# Fitting a helical minibinder to a DUF4325 protein

A site made largely of loops poses an awkward chemical problem. Its exposed backbone and charged side chains are comfortable in water, and a binder has to compensate for the water it displaces. This site, on a DUF4325 domain-containing protein from Pseudomonadota, combines glycine-rich loops with basic and acidic patches.

Target sequence: MDSNRHLISVPKDFSKTPGTRYIKQGPCSGEKFRTSCLIPALEKYDLLIVDLDGTAGYGSSFIDEAFGGLIRREGFNAEDLLRRIKIKSDEEIELIADVKKAFRDARPN

The starting minibinder, 68 residues long, met it with two helices: MEKVKREFKRIQRHVEQMRITLELMLKLAGSSVSLEDIAEFLKEELGYLADHIDEFFEAVEEAIEEHG

Structure prediction before any mutation:
């Protein structure tokens, strides 16, 4: 059971200063986090815990692109993502709701 | 009051994150980041910030109605 779950720590595994929406805008983008961290982990594990604590904070476009982009760009559906991704965010608990809203509001491109 | 304080802290963190990101984008301007990229980031994040400010005003209105 625990062997098929995985923890992603944004500050340890990606960046202490998550930044822009797109790769073209800067190095620590939501697009990059999605493609380099979230997608490979979703292909490998049934459950991801994504720990958002320990960074300098998050822009709304970063959150929307990293998580909403899973639906818009990568073809996931919201119900699967709500089941498979759990957010830890003790420093800013509102981010948990922001991620869930990104899943619910995104439409496939 | 607790909701009001929480919404205000959310605005503060959003502003600080924007400041940090803009600082990095400006250091990269003219190499990997265009001026158009900076403008697009700022415009989009200010839109989100405006939404957070609206939520803050709604929390303030609720607090006033509860006490007033």
């Amino acid at each position: 059971m625990d062997s098929n779950r995985h923890l992603i720590s944004v500050p340890k595994d990606f960046s202490k200063t998550p930044g822009t929406r797109y790769i073209k805008q800067g190095p620590c983008s939501g697009e990059k986090f999605r493609t380099s961290c979230l997608i490979p982990a979703l292909e490998k594990y049934d459950l991801l815990i994504v720990d958002l604590d320990g960074t300098a904070g998050y822009g709304s476009s970063f959150i929307d692109e990293a998580f909403g982009g899973l639906i818009r760009r990568e073809g996931f559906n919201a119900e699967d993502l709500l089941r498979r991704i759990k957010i830890k965010s003790d420093e800013e608990i509102e981010l948990i709701a922001d991620v869930k809203k990104a899943f619910r509001d995104a439409r496939p491109n | 009051m607790e909701k009001v304080k929480r919404e205000f802290k959310r605005i503060q963190r959003h502003v600080e994150q924007m400041r940090i990101t803009l600082e990095l984008m400006l250091k990269l301007a003219g190499s990997s980041v265009s001026l158009e990229d900076i403008a697009e980031f700022l415009k989009e994040e200010l839109g989100y910030l405006a939404d957070h400010i609206d939520e803050f005003f709604e929390a303030v209105e609720e607090a006033i109605e509860e006490h007033g």

Every structure and binding verdict here came from computation, not experiment. Each design was made from the best one so far, called the parent, and compared with it.

## Design 1: Q17D

Q17, on the binder's first helix, hydrogen-bonded to the backbone of target P18 and G59 and lay against G57, Y58 and G59. With aspartate there, the design ranked far worse, and the model could not place it reliably. Aspartate has no side-chain hydrogen to donate, and probably brought negative charge close to backbone carbonyls.

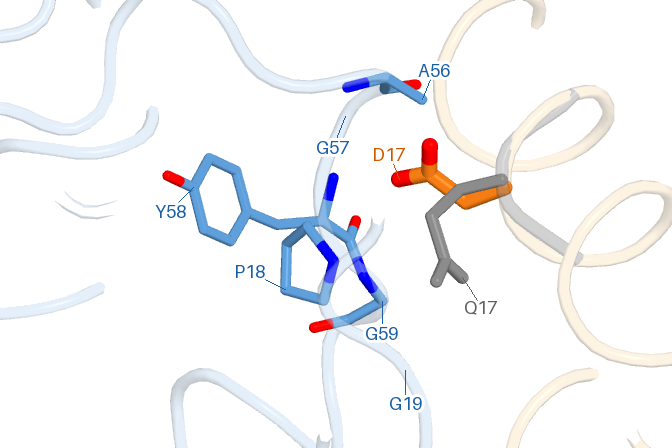
Q17D overlaid on the parent's pose near target P18 and G57 to G59, with the old side chain gray, the new one orange and target residues blue. Here and below, any dashes link polar atoms that lie close in one sampled model; only those that persist from model to model count as bonds in the text.

## Design 2: F41Y

F41, on the binder's second helix, rested against target T20. Tyrosine made a better predicted binder, and this design became the parent. The ring still met T20, while binder D37 settled against target K24 and binder E44 lost touch with target S61. The added hydroxyl showed no hydrogen bond, so the contacts do not clearly explain the gain.

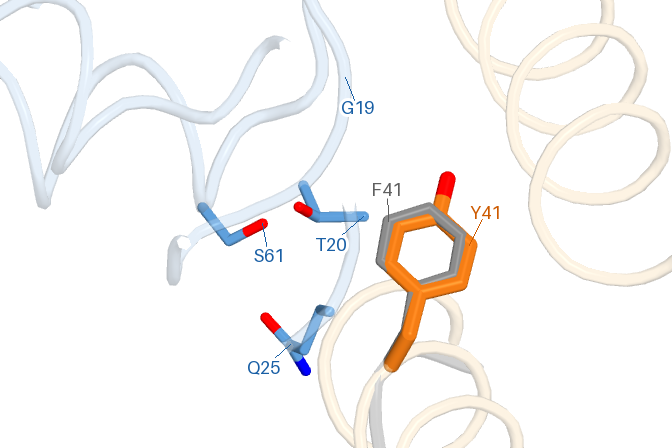
F41Y with target G19, T20, Q25 and S61.

## Design 3: E40D

Binder E40 formed a salt bridge with target K24. Shortening it to aspartate left the ranking about the same, and the parent stayed. D40 lost the bridge and only grazed target Q25. That bridge may have mattered little because binder D37 also paired with K24.

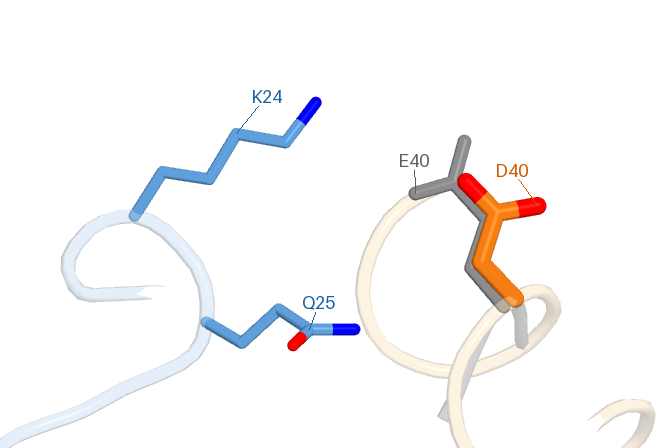
E40D beside target K24 and Q25.

## Design 4: E45H + Y48S

Binder E45 touched target G59 and hydrogen-bonded to the backbone of S60 and S61 and to the S61 hydroxyl. Binder Y48 covered both serines and hydrogen-bonded to target R21. The double substitution was far less likely to bind, by the model, and had no dependable pose. Losing the carboxylate, the aromatic cover or both could have been responsible.

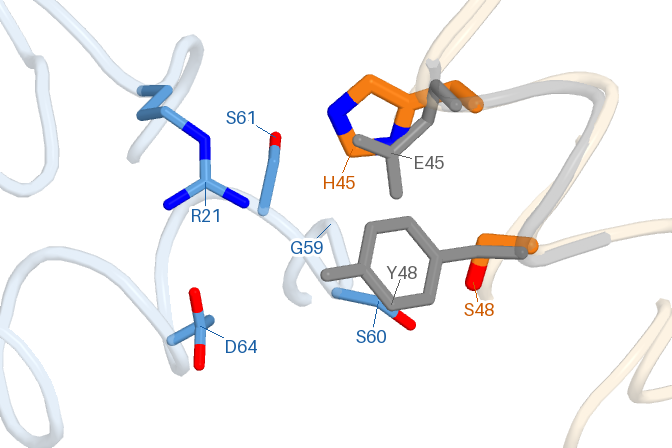
E45H + Y48S overlaid on the parent's pose, with target R21, S60 and S61.

## Design 5: Q17N

The parent's Q17 still reached the target backbone at P18 and G59. The predicted effect of asparagine was strongly positive, and it was carried forward. N17 kept those hydrogen bonds and also bonded to the backbone of G57. Nearby, binder R13 traded a backbone hydrogen bond with target E91 for added salt bridging to that residue. The shorter amide probably fitted the loops more closely, while retaining the donor group that aspartate lacks.

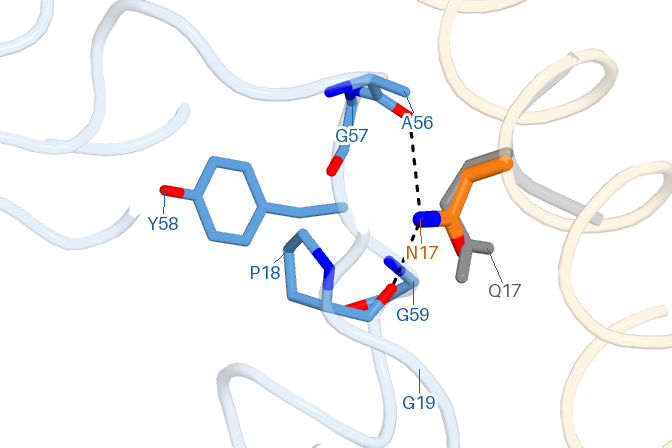
Q17N among target P18, G57, Y58 and G59.

## Design 6: L24F

Binder L24 leaned on target P27. Phenylalanine ranked worse and was dropped. It lost the proline contact and only brushed target T17, suggesting that the larger, rigid ring could not settle where leucine had.

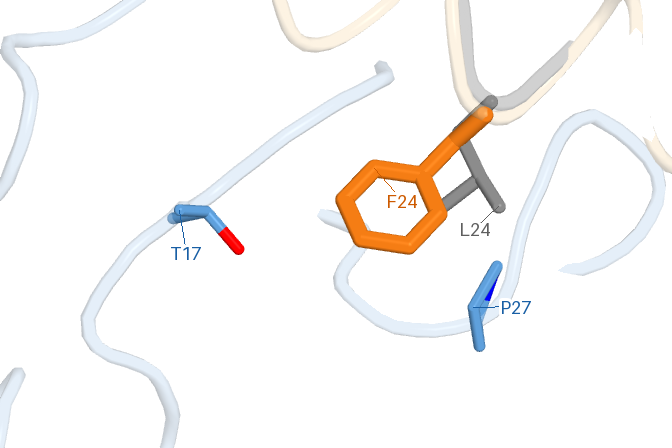
L24F with target T17 and P27.

## Design 7: D37N + E44D

Both binder acids faced the target's basic patch: D37 paired with K24 and touched Q25, while E44 paired with R21. Together, the substitutions were expected to reduce affinity sharply, and no trustworthy complex emerged. Neutralizing one acid and shortening the other may have broken both salt bridges, but this design could not separate the effects.

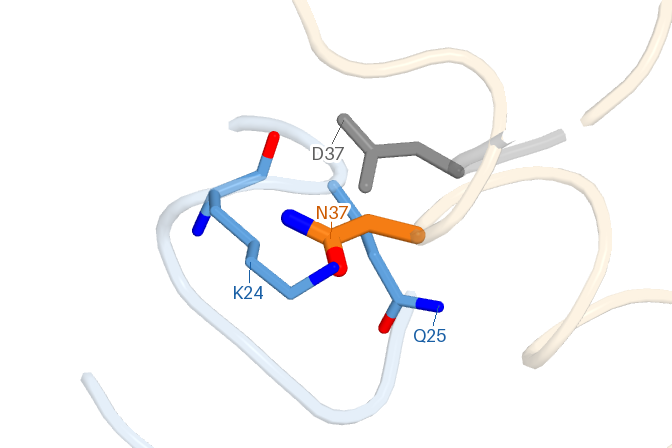
D37N overlaid on the parent's pose near target K24 and Q25.

## Design 8: E7K + M25Q

Binder E7 sat near the like charge of target E94, and binder M25 lay against target T20 and Q25. The pair was expected to enhance affinity, and both substitutions entered the parent. K7 made only glancing contact with E94, the binder's new Q25 hydrogen-bonded to the backbone of target Q25, and binder R13 gained contact with target G57. Relief of repulsion, the new hydrogen bond or both may have helped.

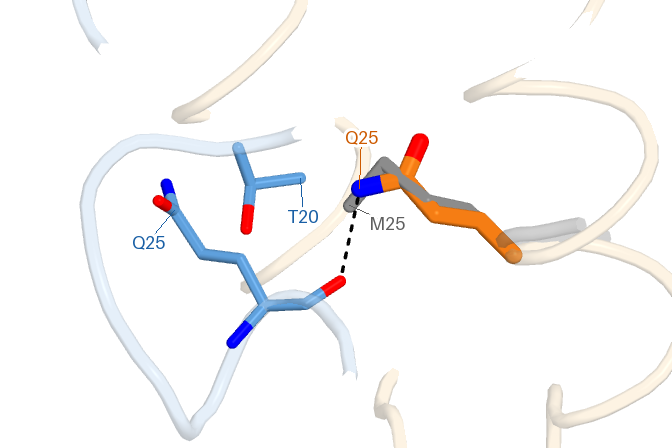
Binder M25Q beside target T20 and Q25.

## Design 9: L24E

Binder L24, resting on target P27, was replaced by glutamate. The predicted effect was neutral, so leucine stayed. E24 hydrogen-bonded to target T17, and binder Q25 picked up contact with target T20. These gains may have offset the lost proline contact.

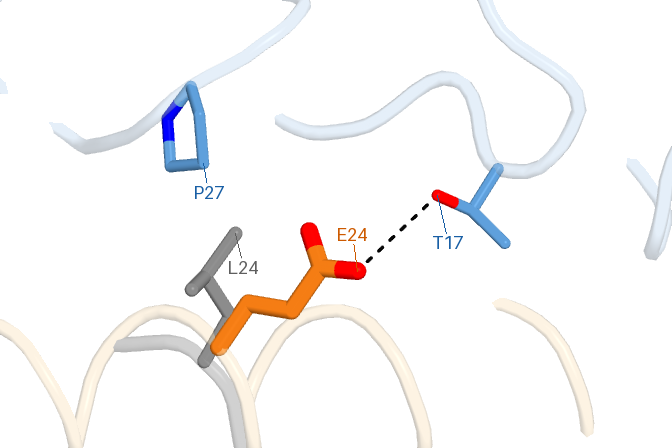
L24E with target T17 and P27.

## Design 10: E45Y

Binder E45 held target S60 and S61 through hydrogen bonds. Tyrosine in its place gave a far poorer predicted binder. Y45 still touched G59 and bonded to the S61 side chain, but its backbone partners became target G19 and F62, and contacts along the binder's first helix shifted. S60 and S61 begin a helix, where exposed backbone NH groups favor a negative partner. A bulky, neutral phenol was probably no replacement for the carboxylate.

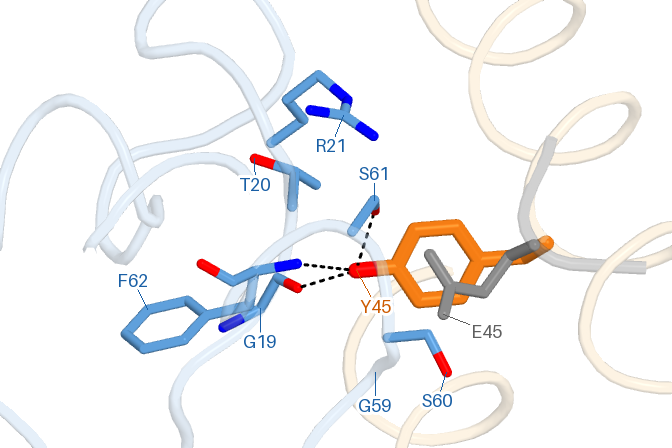
E45Y amid target G19, G59, S60, S61 and F62.

## Design 11: N17D + Y41F

In this parent, N17 hydrogen-bonded to the backbone of target P18, A56, G57 and G59, and Y41 touched target T20. The design ranked far worse, with no convincing bound arrangement. Y41F undid an earlier gain, while N17D reintroduced the aspartate of design 1, so both plausibly contributed.

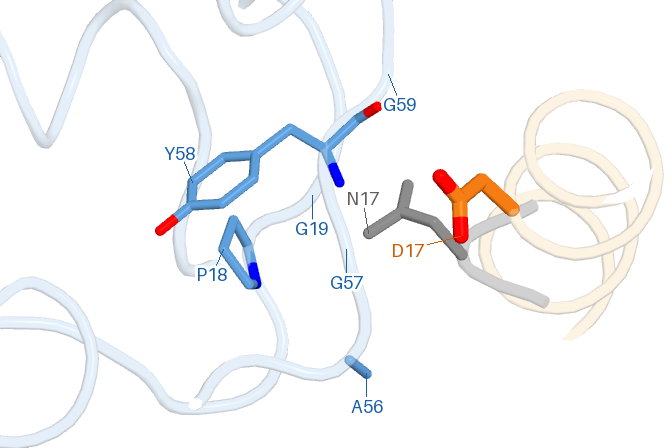
N17D overlaid on the parent's pose, with target P18 and A56 to G59.

## Design 12: L24E + D37N

Binder L24 contacted target P27, while binder D37 lay against target K24 and Q25 and formed a salt bridge with the lysine. By the model, the variant was about as likely to bind as the parent, which was retained. E24 found no consistent partner, and N37 kept the packing without the bridge. The charge at position 37 therefore looked dispensable, which points toward E44D as the problem in design 7, although the parents differed.

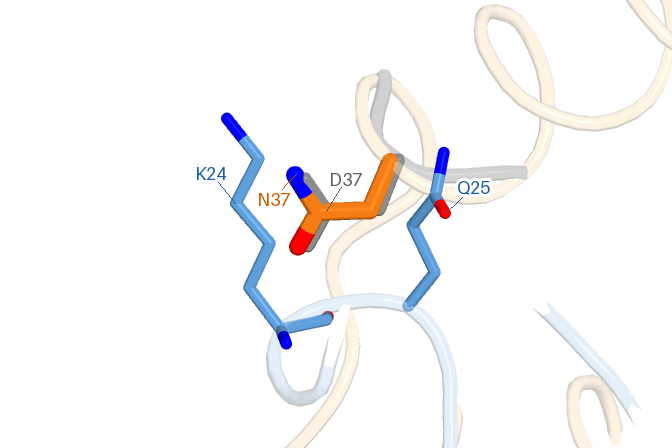
D37N beside target K24 and Q25.

## Design 13: E45A

Alanine replaced binder E45, the partner of target G59, S60 and S61. The predicted effect was negative. A45 made no lasting contact, and the binder also lost R13's contact with target G57 and E40's bridge to target K24. The penalty was smaller than with tyrosine, suggesting that losing the carboxylate was costly and adding bulk compounded it.

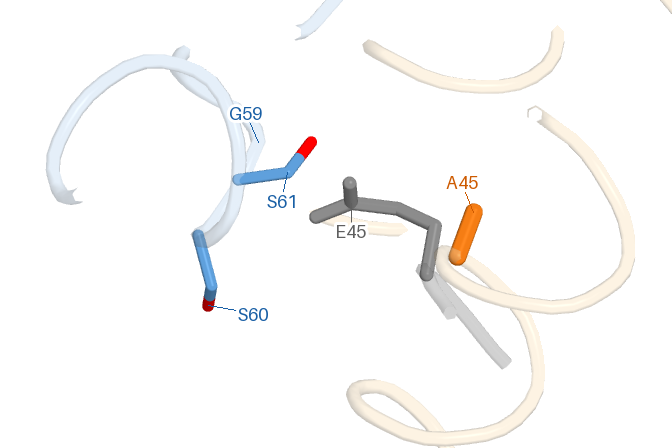
E45A with target G59, S60 and S61.

## Design 14: N17T + Y48H

Binder N17 linked the target loops around P18 and G57, and binder Y48 lay over target S60 and S61. This combination was less likely to bind, by the model. T17 still touched G57 and Y58 but hydrogen-bonded only to the Y58 backbone, while H48 met only S60. Either loss could account for the decline.

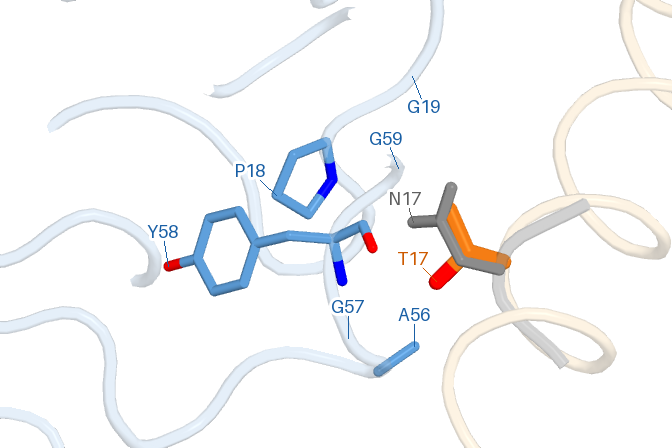
N17T among target P18, G57, Y58 and G59.

## Design 15: E44F

Binder E44 formed a salt bridge with target R21. Substituting phenylalanine produced a poorer predicted binder. The ring merely skimmed target S61 and offered the arginine no countercharge. Like design 7, this suggested a preference for an acid long enough to reach R21.

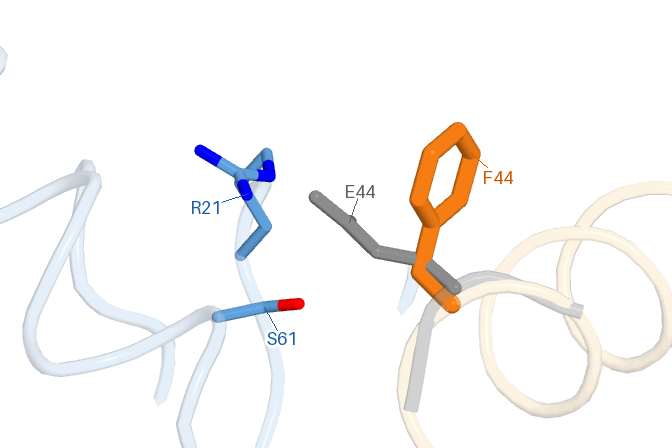
E44F with target R21 and S61.

## Design 16: R10Y + D37E

Binder R10 lay along target E94 and paired with D98, while binder D37 engaged target K24 and Q25. The ranking hardly moved, and neither substitution was kept. Y10 touched E92 and E94 and hydrogen-bonded to D98, and E37 preserved the K24 bridge. Binder K7 gained contact with E94, while R13 and E40 lost their links to target G57 and K24, respectively. Gains and losses may have roughly cancelled.

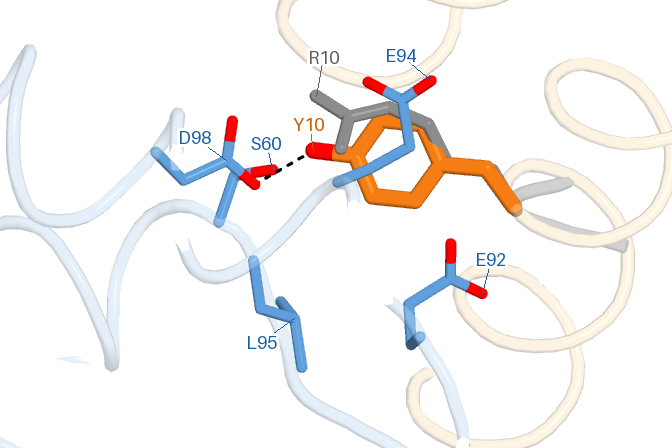
R10Y near target E92, E94, L95 and D98.

## What the predictions favor

The best was design 8, carrying E7K + Q17N + M25Q + F41Y. It ranked far better than the start, and its interface was confidently predicted.

Final sequence: MEKVKRKFKRIQRHVENMRITLELQLKLAGSSVSLEDIAEYLKEELGYLADHIDEFFEAVEEAIEEHG

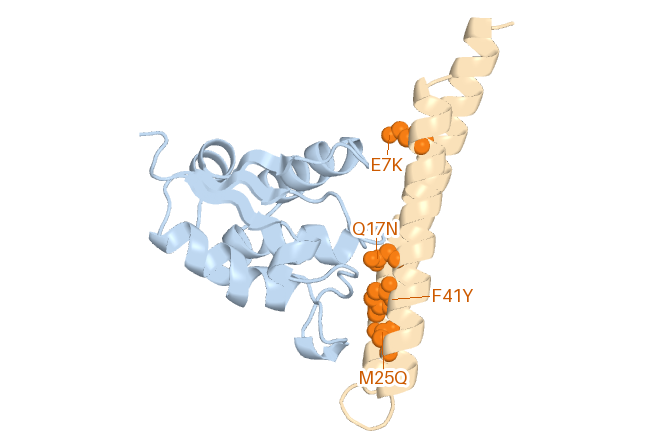
The final complex, with the target pale blue, the binder pale orange and side chains that differ from the start as orange spheres.

Above all, the predictions favor side chains that satisfy the target's exposed backbone. Binder position 17 did best with a short, neutral amide, asparagine, linking target P18 to the A56 to G59 loop. Position 45 did best with glutamate, facing the helix that starts at target S60 and S61.

Around that core, the model prefers binder E44 opposite target R21 and Y41 against target T20. Binder Y48 is a sensible residue to keep, though it was never varied alone. Binder K7, near the acidic patch, and Q25, reaching the target backbone, are supported only as a pair. Position 40 tolerated a shorter acid, positions 10 and 37 tolerated change in some combinations, and position 24 accepted leucine or glutamate.

The predictions argue against aspartate at binder position 17, phenylalanine at 24 or 44, and giving up the carboxylate at 45, especially for a bulky ring.